# Mutations in a minibinder directed at a bacterial dihydrolipoyllysine-residue acetyltransferase

The starting design was a helical minibinder of 74 residues, set against a largely helical surface of the dihydrolipoyllysine-residue acetyltransferase component of a bacterial pyruvate dehydrogenase complex. All structures and outcomes here were computed, and none was tested experimentally.

Target sequence: MDFAKFGPIETKPLSRIQKISGANLSRNWVMIPHVTFNDECDITELEDFRKTVGKEWEKSGLKISPLAFIIKAAAEALKAFPTFNSSLDGDNLVLKQYYHIGFAADTPNGLVVPVIKDADKKGLRQIAQELTDLSKLAREGKLKPTDMQGATFTISSLGGIGGTSFTPIVNAPEVAILGVCKSQIKPVWNGKEFAPRLMCPLSLSFDHRVIDGAAAARFTVHLGKLLSDVRRLIL

Starting binder sequence: MDPLLRDRVELLDIYLRKGGPAAETVAERARRGLSAIIDEWNRRFPEERFPASESMTPADLNDLVRRYLARARQ

Here is the predicted structure of the unmutated complex.
């Protein structure tokens, strides 16, 4: 296509990361029959707790983001729903008994997915520290290949930007990916009145060859319950 | 002390001080996690034993958290 026929243009080469990511995303989109289940959960109490934890940890310079809690909750949910922690390998379903949670990070050169390994064996403080360290390495372009390998489940959080939902692309060979959008205060009926609640949108994309819609709904609802009750998450 | 258990006790302390739900509810919903904390404590400090999670009162829970963190701080 000769775009210059229609007006002035500028040409920029894609970065190496953009080229590799684009090829992978195209393959995953074409090869995986995607479905996305959308829901939202009440994180009013979780956010209040996160702010309190953040103040406590200010002295040691450690920041705590909502993503740290979501990673912890995902690791717990994957134990309850093993199929979501699997991969399709030919005629076999590989059920993984380790829990490595990837998180998508946008960088100037493209999308990368650092991995928090053994997320089920790490406390919130350690997860928060690793998130900070891996995010810094991602921005600096210093992630090693091993830092981006071996995820069993991936989270793509757009909570700092916006949106009510999206259809994240499954990161093969994983079978599901959780999208998290911007939380917003909403009036929620409590049986007596409308009360202000902080609602977090969740978008779960999954490989429908492995996971059906009912299973996706149950997983997402369960994850929402973990995020809505701080006691379930810290104990 | 186990670092994972210490992390859980730290977060529980913050939660209880903020005015979270009654200790009975916490013990009921997280019995397995609380049992691990109690078992580790009772093993390390047999002179200061706490009851099983099913028998733990709110006072016992607050006391366990307080003493656990005091020893973790040295």
């Amino acid at each position: 296509m000769d775009f210059a026929k229609f007006g002035p243009i500028e040409t920029k080469p894609l970065s190496r990361i953009q080229k590799i990511s684009g090829a992978n995303l195209s393959r995953n989109w074409v090869m995986i029959p995607h479905v996305t289940f959308n829901d939202e959960c009440d994180i009013t109490e979780l956010e209040d707790f996160r702010k309190t934890v953040g103040k406590e940890w200010e002295k040691s310079g450690l920041k705590i983001s909502p993503l740290a809690f979501i990673i912890k909750a995902a690791a717990e949910a994957l134990k309850a729903f093993p199929t979501f922690n699997s991969s399709l390998d030919g005629d076999n379903l590989v059920l993984k008994q380790y829990y490595h949670i990837g998180f998508a990070a946008d960088t100037p050169n493209g999308l990368v997915v650092p991995v928090i390994k053994d997320a089920d064996k790490k406390g919130l403080r350690q997860i928060a520290q690793e998130l900070t360290d891996l995010s810094k390495l991602a921005r600096e372009g210093k992630l090693k290949p091993t830092d981006m390998q071996g995820a069993t489940f991936t989270i793509s959080s757009l909570g700092g930007i916006g949106g009510t939902s999206f259809t994240p692309i499954v990161n093969a060979p994983e079978v599901a990916i959780l999208g998290v959008c911007k939380s917003q205060i909403k009036p929620v009926w409590n049986g007596k009145e409308f009360a202000p609640r902080l609602m977090c949108p969740l978008s779960l994309s999954f490989d429908h060859r492995v996971i059906d819609g009912a299973a996706a709904a149950r997983f997402t609802v369960h994850l929402g319950k973990l995020l809505s009750d701080v006691r379930r998450l810290i104990l | 002390m186990d670092p994972l258990l210490r992390d859980r006790v730290e977060l529980l302390d913050i939660y209880l001080r903020k005015g979270g739900p009654a200790a009975e509810t916490v013990a009921e919903r997280a019995r397995r996690g609380l049992s691990a904390i109690i078992d580790e404590w009772n093993r390390r400090f047999p002179e200061e034993r706490f009851p099983a999670s099913e028998s733990m009162t709110p006072a016992d829970l607050n006391d366990l958290v307080r003493r656990y963190l005091a020893r973790a701080r040295q």

The binder's first helix laid Leu11, Ile14 and Tyr15 on a hydrophobic patch around target Phe49. Beside them, Glu10, Arg17 and Lys18 formed salt bridges with target Arg125, Glu56 and Asp48, respectively. The second helix lay against target Arg231 and Leu235.

## p.Leu4Ile, p.Thr25Ser and p.Arg29Ala

Leu4 rested on target Lys121 and Lys122, and Thr25 grazed target Arg231. Arg29 paired with target Asp229 but lay near target Arg231 and Arg232. The predicted affinity conferred by these mutations exceeded that of the starting design, making this mutant the current lead.

Ile4 kept its neighbours, Ser25 hydrogen-bonded to target Arg231, and Ala29 lay against that arginine. Binder Arg8 also reached target Leu235. Relief of charge repulsion may have helped, although no mutation was tested alone.

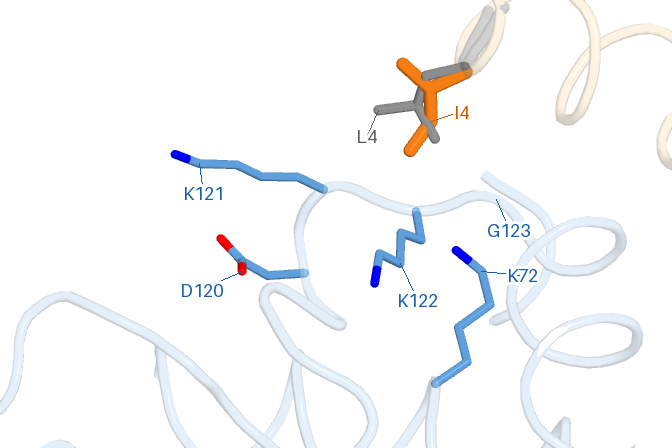
The p.Leu4Ile site near target Lys121 and Lys122, with the old side chain gray, the new one orange and target residues blue. The close-ups each come from a single predicted structure, whose polar contacts are dashed; the description keeps to bonds found in a majority of the models.

## p.Arg17Lys and p.Lys18His

Arg17 paired with target Glu56, while Lys18 paired with target Asp48 and touched Phe49 and Thr52. With both replaced, affinity was expected to stay about level, and the current lead was retained.

Both salt bridges disappeared, and His18 hydrogen-bonded to target Thr52. Neither bridge therefore seemed essential.

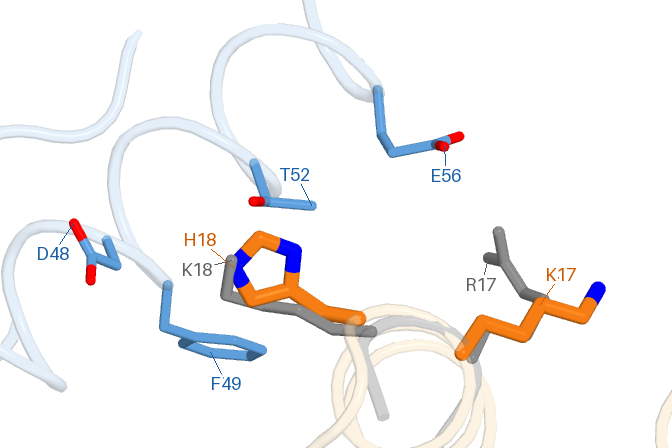
p.Arg17Lys and p.Lys18His with target Asp48, Phe49, Thr52 and Glu56.

## p.Lys18Leu and p.Ser25Trp

This mutant replaced Lys18, the partner of target Asp48, and Ser25, which hydrogen-bonded to target Arg231. Introducing the pair gave looser predicted binding.

The binder could not be placed reliably, leaving its new contacts unknown. Lost polar interactions or the bulk of tryptophan could have been responsible.

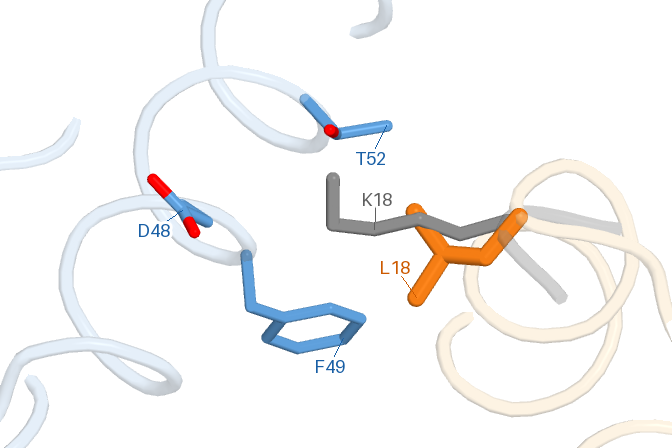
p.Lys18Leu with target Asp48, Phe49 and Thr52.

## p.Ile14Lys and p.Ser25Glu

Ile14 sat among target Phe49, Thr52, Val53 and Glu56, and Ser25 bonded to target Arg231. Following these mutations, the modelled complex was far less stable than that of the current lead.

No dependable arrangement emerged. Burying a charge in a largely hydrophobic site is costly, which made Lys14 a plausible cause, though Glu25 may have contributed.

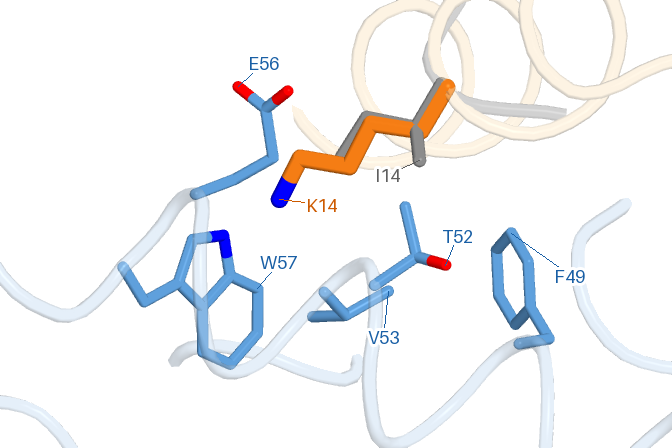
p.Ile14Lys, overlaid on the earlier design's pose, with target Phe49, Thr52, Val53, Glu56 and Trp57.

## p.Arg17Ala and p.Gly33Ala

Arg17 formed a salt bridge with target Glu56, and Gly33, in the third helix, only brushed target Leu235. Set against the current lead, this mutant's computed affinity came out behind.

Its placement was uncertain. Because loss of the same bridge had been tolerated with Lys17, crowding at position 33 or the shorter side chain at 17 seemed likelier explanations.

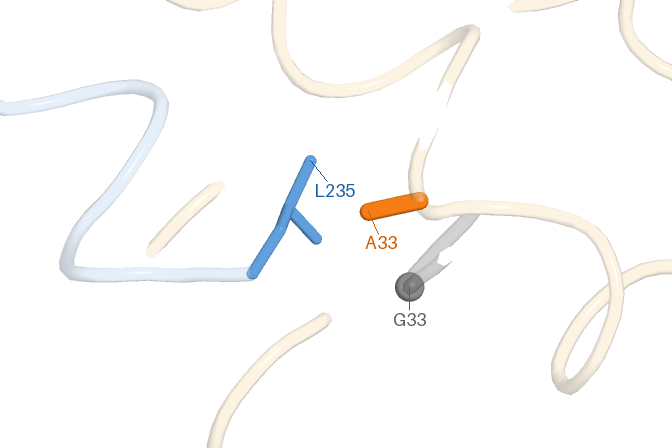
p.Gly33Ala, overlaid on the earlier design's pose, with target Leu235.

## p.Gly20Tyr and p.Ser35Gln

Neither Gly20, in the loop after the first helix, nor Ser35, in the third, touched the target consistently. These mutations conferred a predicted affinity above that of the current lead, and both were carried forward.

Tyr20 lay against target Glu45, Asp48 and Phe49, hydrogen-bonding to Asp48 and the Phe49 backbone, while Gln35 made no lasting contact. The tyrosine probably extended the interface enough to outweigh losses elsewhere, including the bond from binder Asp7 to the backbone of target Leu124.

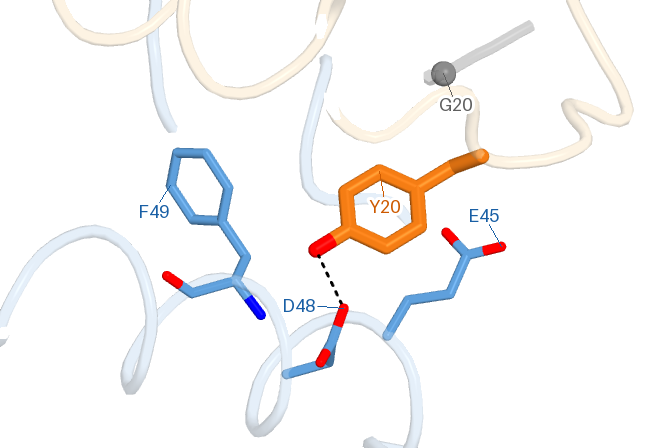
p.Gly20Tyr with target Glu45, Asp48 and Phe49.

## p.Arg17Lys and p.Lys18Arg

Arg17 still paired with target Glu56, and Lys18 engaged target Asp48 and Thr52. With these exchanges, affinity was predicted to hold roughly steady, so the current lead stood.

Lys17 had no regular partner, whereas Arg18 preserved the bridge to target Asp48. Either positive side chain apparently served at position 18.

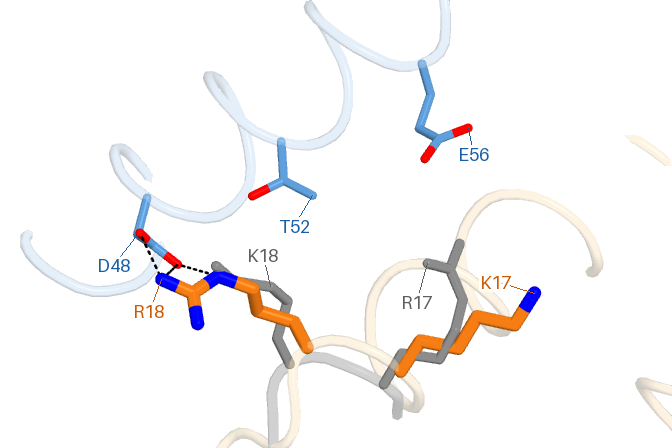
p.Arg17Lys and p.Lys18Arg with target Asp48, Thr52 and Glu56.

## p.Glu24Arg, p.Ala29Met and p.Ala30Ser

Glu24 had no persistent contact, while Ala29 and Ala30 touched target Arg231 and Leu235, respectively. Introducing these mutations left modelled binding about unchanged, and they were not adopted.

Met29 reached both target residues, but Ser30 only skimmed Leu235 and binder Val26 left Arg231. The gains and losses may have cancelled.

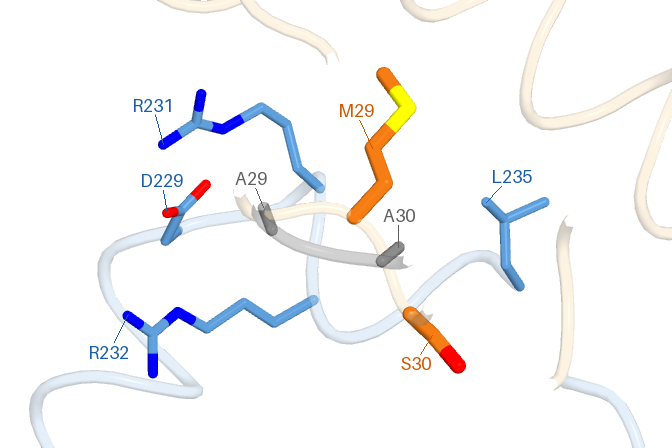
p.Ala29Met and p.Ala30Ser with target Asp229, Arg231, Arg232 and Leu235.

## p.Ile14Trp, p.Tyr15Phe and p.Ala29Asp

Ile14 and Tyr15 both met target Phe49, with Tyr15 also covering target Val230, Arg231 and Ile234. Ala29 adjoined the same arginine. After these mutations, the complex was predicted to be much less stable.

No trustworthy geometry was obtained. Tryptophan may have been too large for position 14, but its effect could not be separated from the others.

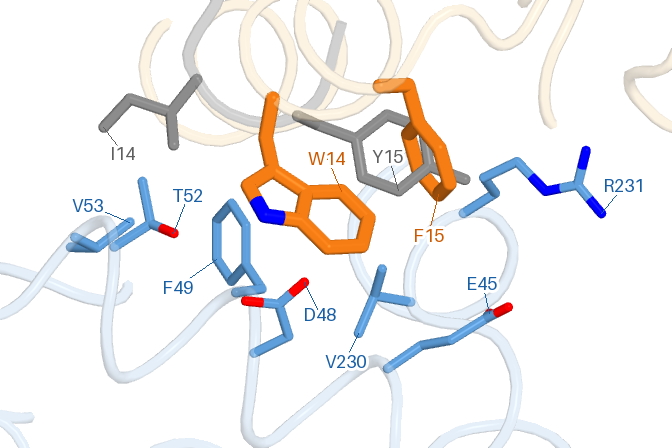
p.Ile14Trp and p.Tyr15Phe with target Phe49, Thr52, Val53, Val230 and Arg231.

## p.Tyr15Val and p.Glu24Trp

Tyr15 spanned target Phe49, Val230, Arg231 and Ile234, whereas Glu24 lacked a steady partner. In predicted affinity, this mutant came out far behind the current lead.

Val15 missed target Val230, and Trp24 leaned on target Arg231. Binder Leu12 lost target Leu235, and the Ser25 backbone lost a bond to target Arg231. Valine probably underfilled the space left by the ring.

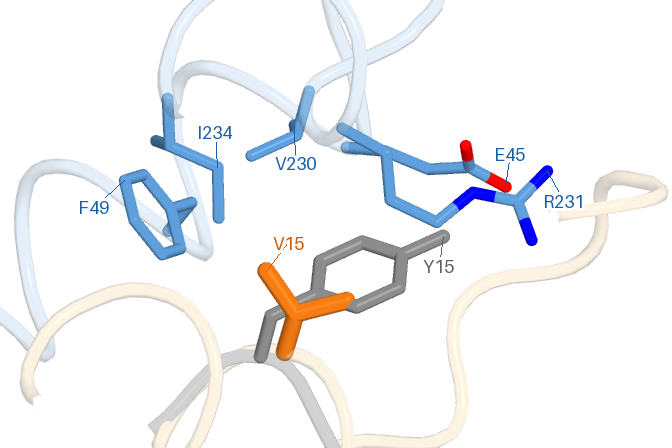
p.Tyr15Val with target Phe49, Val230, Arg231 and Ile234.

## p.Tyr15Gln, p.Pro21Asn and p.Ala30Val

Tyr15 occupied its site beside target Phe49, Pro21 had no stable contact, and Ala30 touched target Leu235. The computed affinity conferred by these mutations trailed that of the current lead by a wide margin.

Gln15 lost target Phe49, and binder Tyr20 lost its bond to target Asp48. Asn21 and Val30 gained contacts with target Arg231 and Arg232, respectively, but these apparently could not replace the aromatic packing.

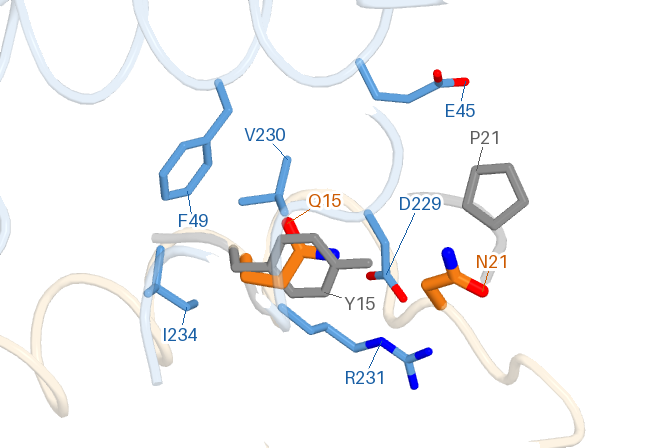
p.Tyr15Gln and p.Pro21Asn with target Phe49, Val230, Arg231 and Ile234.

## p.Tyr15Phe, p.Glu24Tyr and p.Val26Pro

Tyr15 and Val26 both contacted target Arg231, while Glu24 remained unengaged. With all three replaced, affinity was expected to decrease.

Phe15 retained the tyrosine's partners, but Tyr24 and Pro26 scarcely reached target Arg231, and binder Ala22, Ser25 and Ala29 lost contacts with it. Proline may have distorted the second helix, although a role for the missing hydroxyl was not excluded.

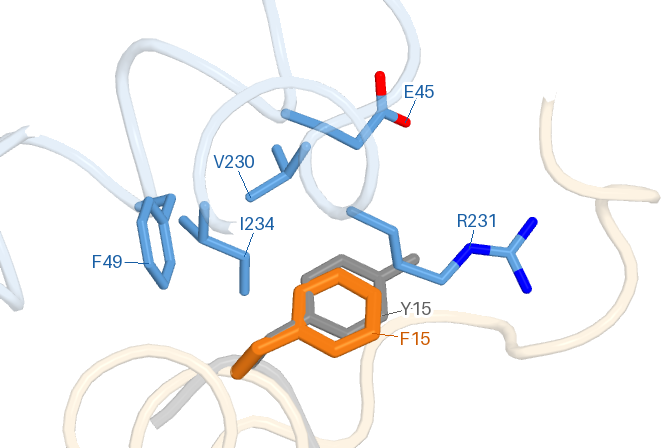
p.Tyr15Phe with target Phe49, Val230, Arg231 and Ile234.

## p.Ile14Phe, p.Glu24Tyr and p.Ala30Val

Ile14 nestled against target Phe49, Thr52, Val53 and Glu56, Glu24 had no regular partner, and Ala30 met target Leu235. Introducing these mutations produced far looser predicted binding.

The binder shifted. Phe14 exchanged target Val53 and Glu56 for Asp48, and binder Leu11 lost target Val53 and Leu124. Tyr24 touched target Arg231, and Val30 kept Leu235. The larger ring at position 14 plausibly displaced the first helix.

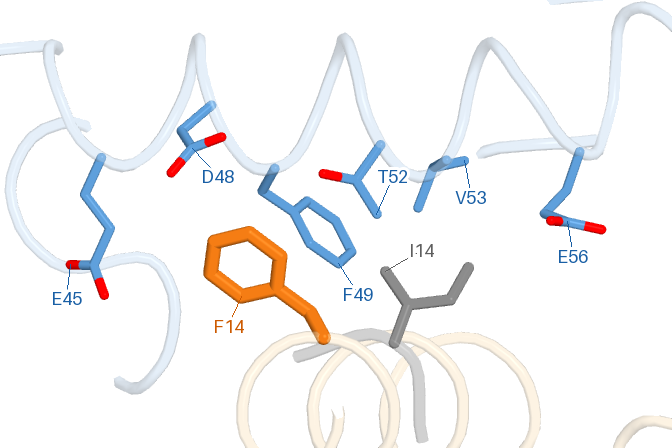
p.Ile14Phe with target Asp48, Phe49, Thr52, Val53 and Glu56.

## p.Glu10Lys, p.Ala22Gly and p.Glu28Arg

In the current lead, Glu10 only grazed target Arg125, Ala22 rested on target Arg231, and Glu28 had no lasting contact. Following these mutations, the modelled complex was far more stable, and the mutant became the current lead.

The Gly22 backbone bonded to target Arg231 as the Ser25 backbone let go. Binder Lys18 gained a hydrogen bond to target Thr52, and Ala30 reached target Arg232. Glycine may have allowed a closer approach, but Lys10 and Arg28 had no steady partners, and the contacts did not fully explain so large a gain.

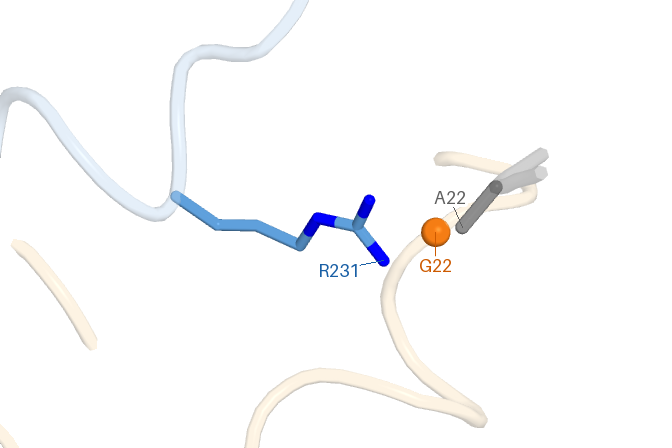
p.Ala22Gly with target Arg231.

## p.Leu12Phe, p.Ser25Glu and p.Ala29Leu

Leu12 touched target Leu235, while Ser25 and Ala29 engaged target Arg231. Against the current lead, this mutant's predicted affinity fell far behind.

Phe12 kept its partner, but Glu25 lost the hydrogen bond and Leu29 moved to target Arg232. Binder Lys18, Tyr20 and Ala30 also shed contacts, suggesting that the larger side chains disturbed the overall fit.

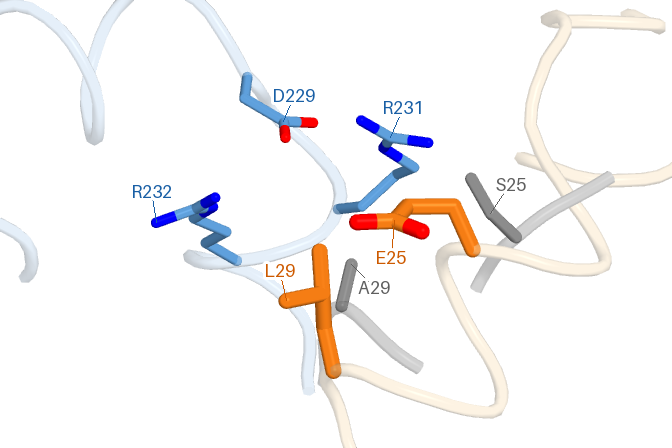
p.Ser25Glu and p.Ala29Leu with target Asp229, Arg231 and Arg232.

## The resulting design and the target's preferences

The best design combined p.Leu4Ile, p.Glu10Lys, p.Gly20Tyr, p.Ala22Gly, p.Thr25Ser, p.Glu28Arg, p.Arg29Ala and p.Ser35Gln. Its interface was modelled with confidence, and its predicted binding far surpassed that of the starting design.

Final binder sequence: MDPILRDRVKLLDIYLRKGYPGAESVARAARRGLQAIIDEWNRRFPEERFPASESMTPADLNDLVRRYLARARQ

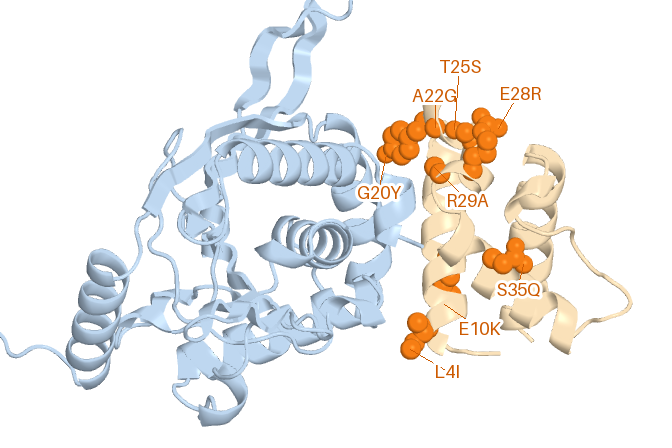
The whole final complex, with the target pale blue, the binder pale orange and side chains that differ from the start as orange spheres.

The predictions favored a hydrophobic core of binder Leu11, Ile14 and Tyr15 around target Phe49, extended by Tyr20, which offered both a ring and hydrogen bonds. Position 14 appeared to need a medium-sized aliphatic side chain and position 15 an aromatic one. At the rim, lysine, arginine or histidine served at 18, and the salt bridge from 17 seemed dispensable. Around target Arg231, the favored binder residues were small: Gly22 and Ser25 for hydrogen bonding, and Ala29 and Ala30 for close packing, although methionine was tolerated at 29.

The predictions argued against lysine or large rings at 14, valine or glutamine at 15, glutamate or tryptophan at 25, proline at 26, and a positive charge at 29 beside the target's arginines. Because every mutant carried several mutations, each of these preferences remained an inference.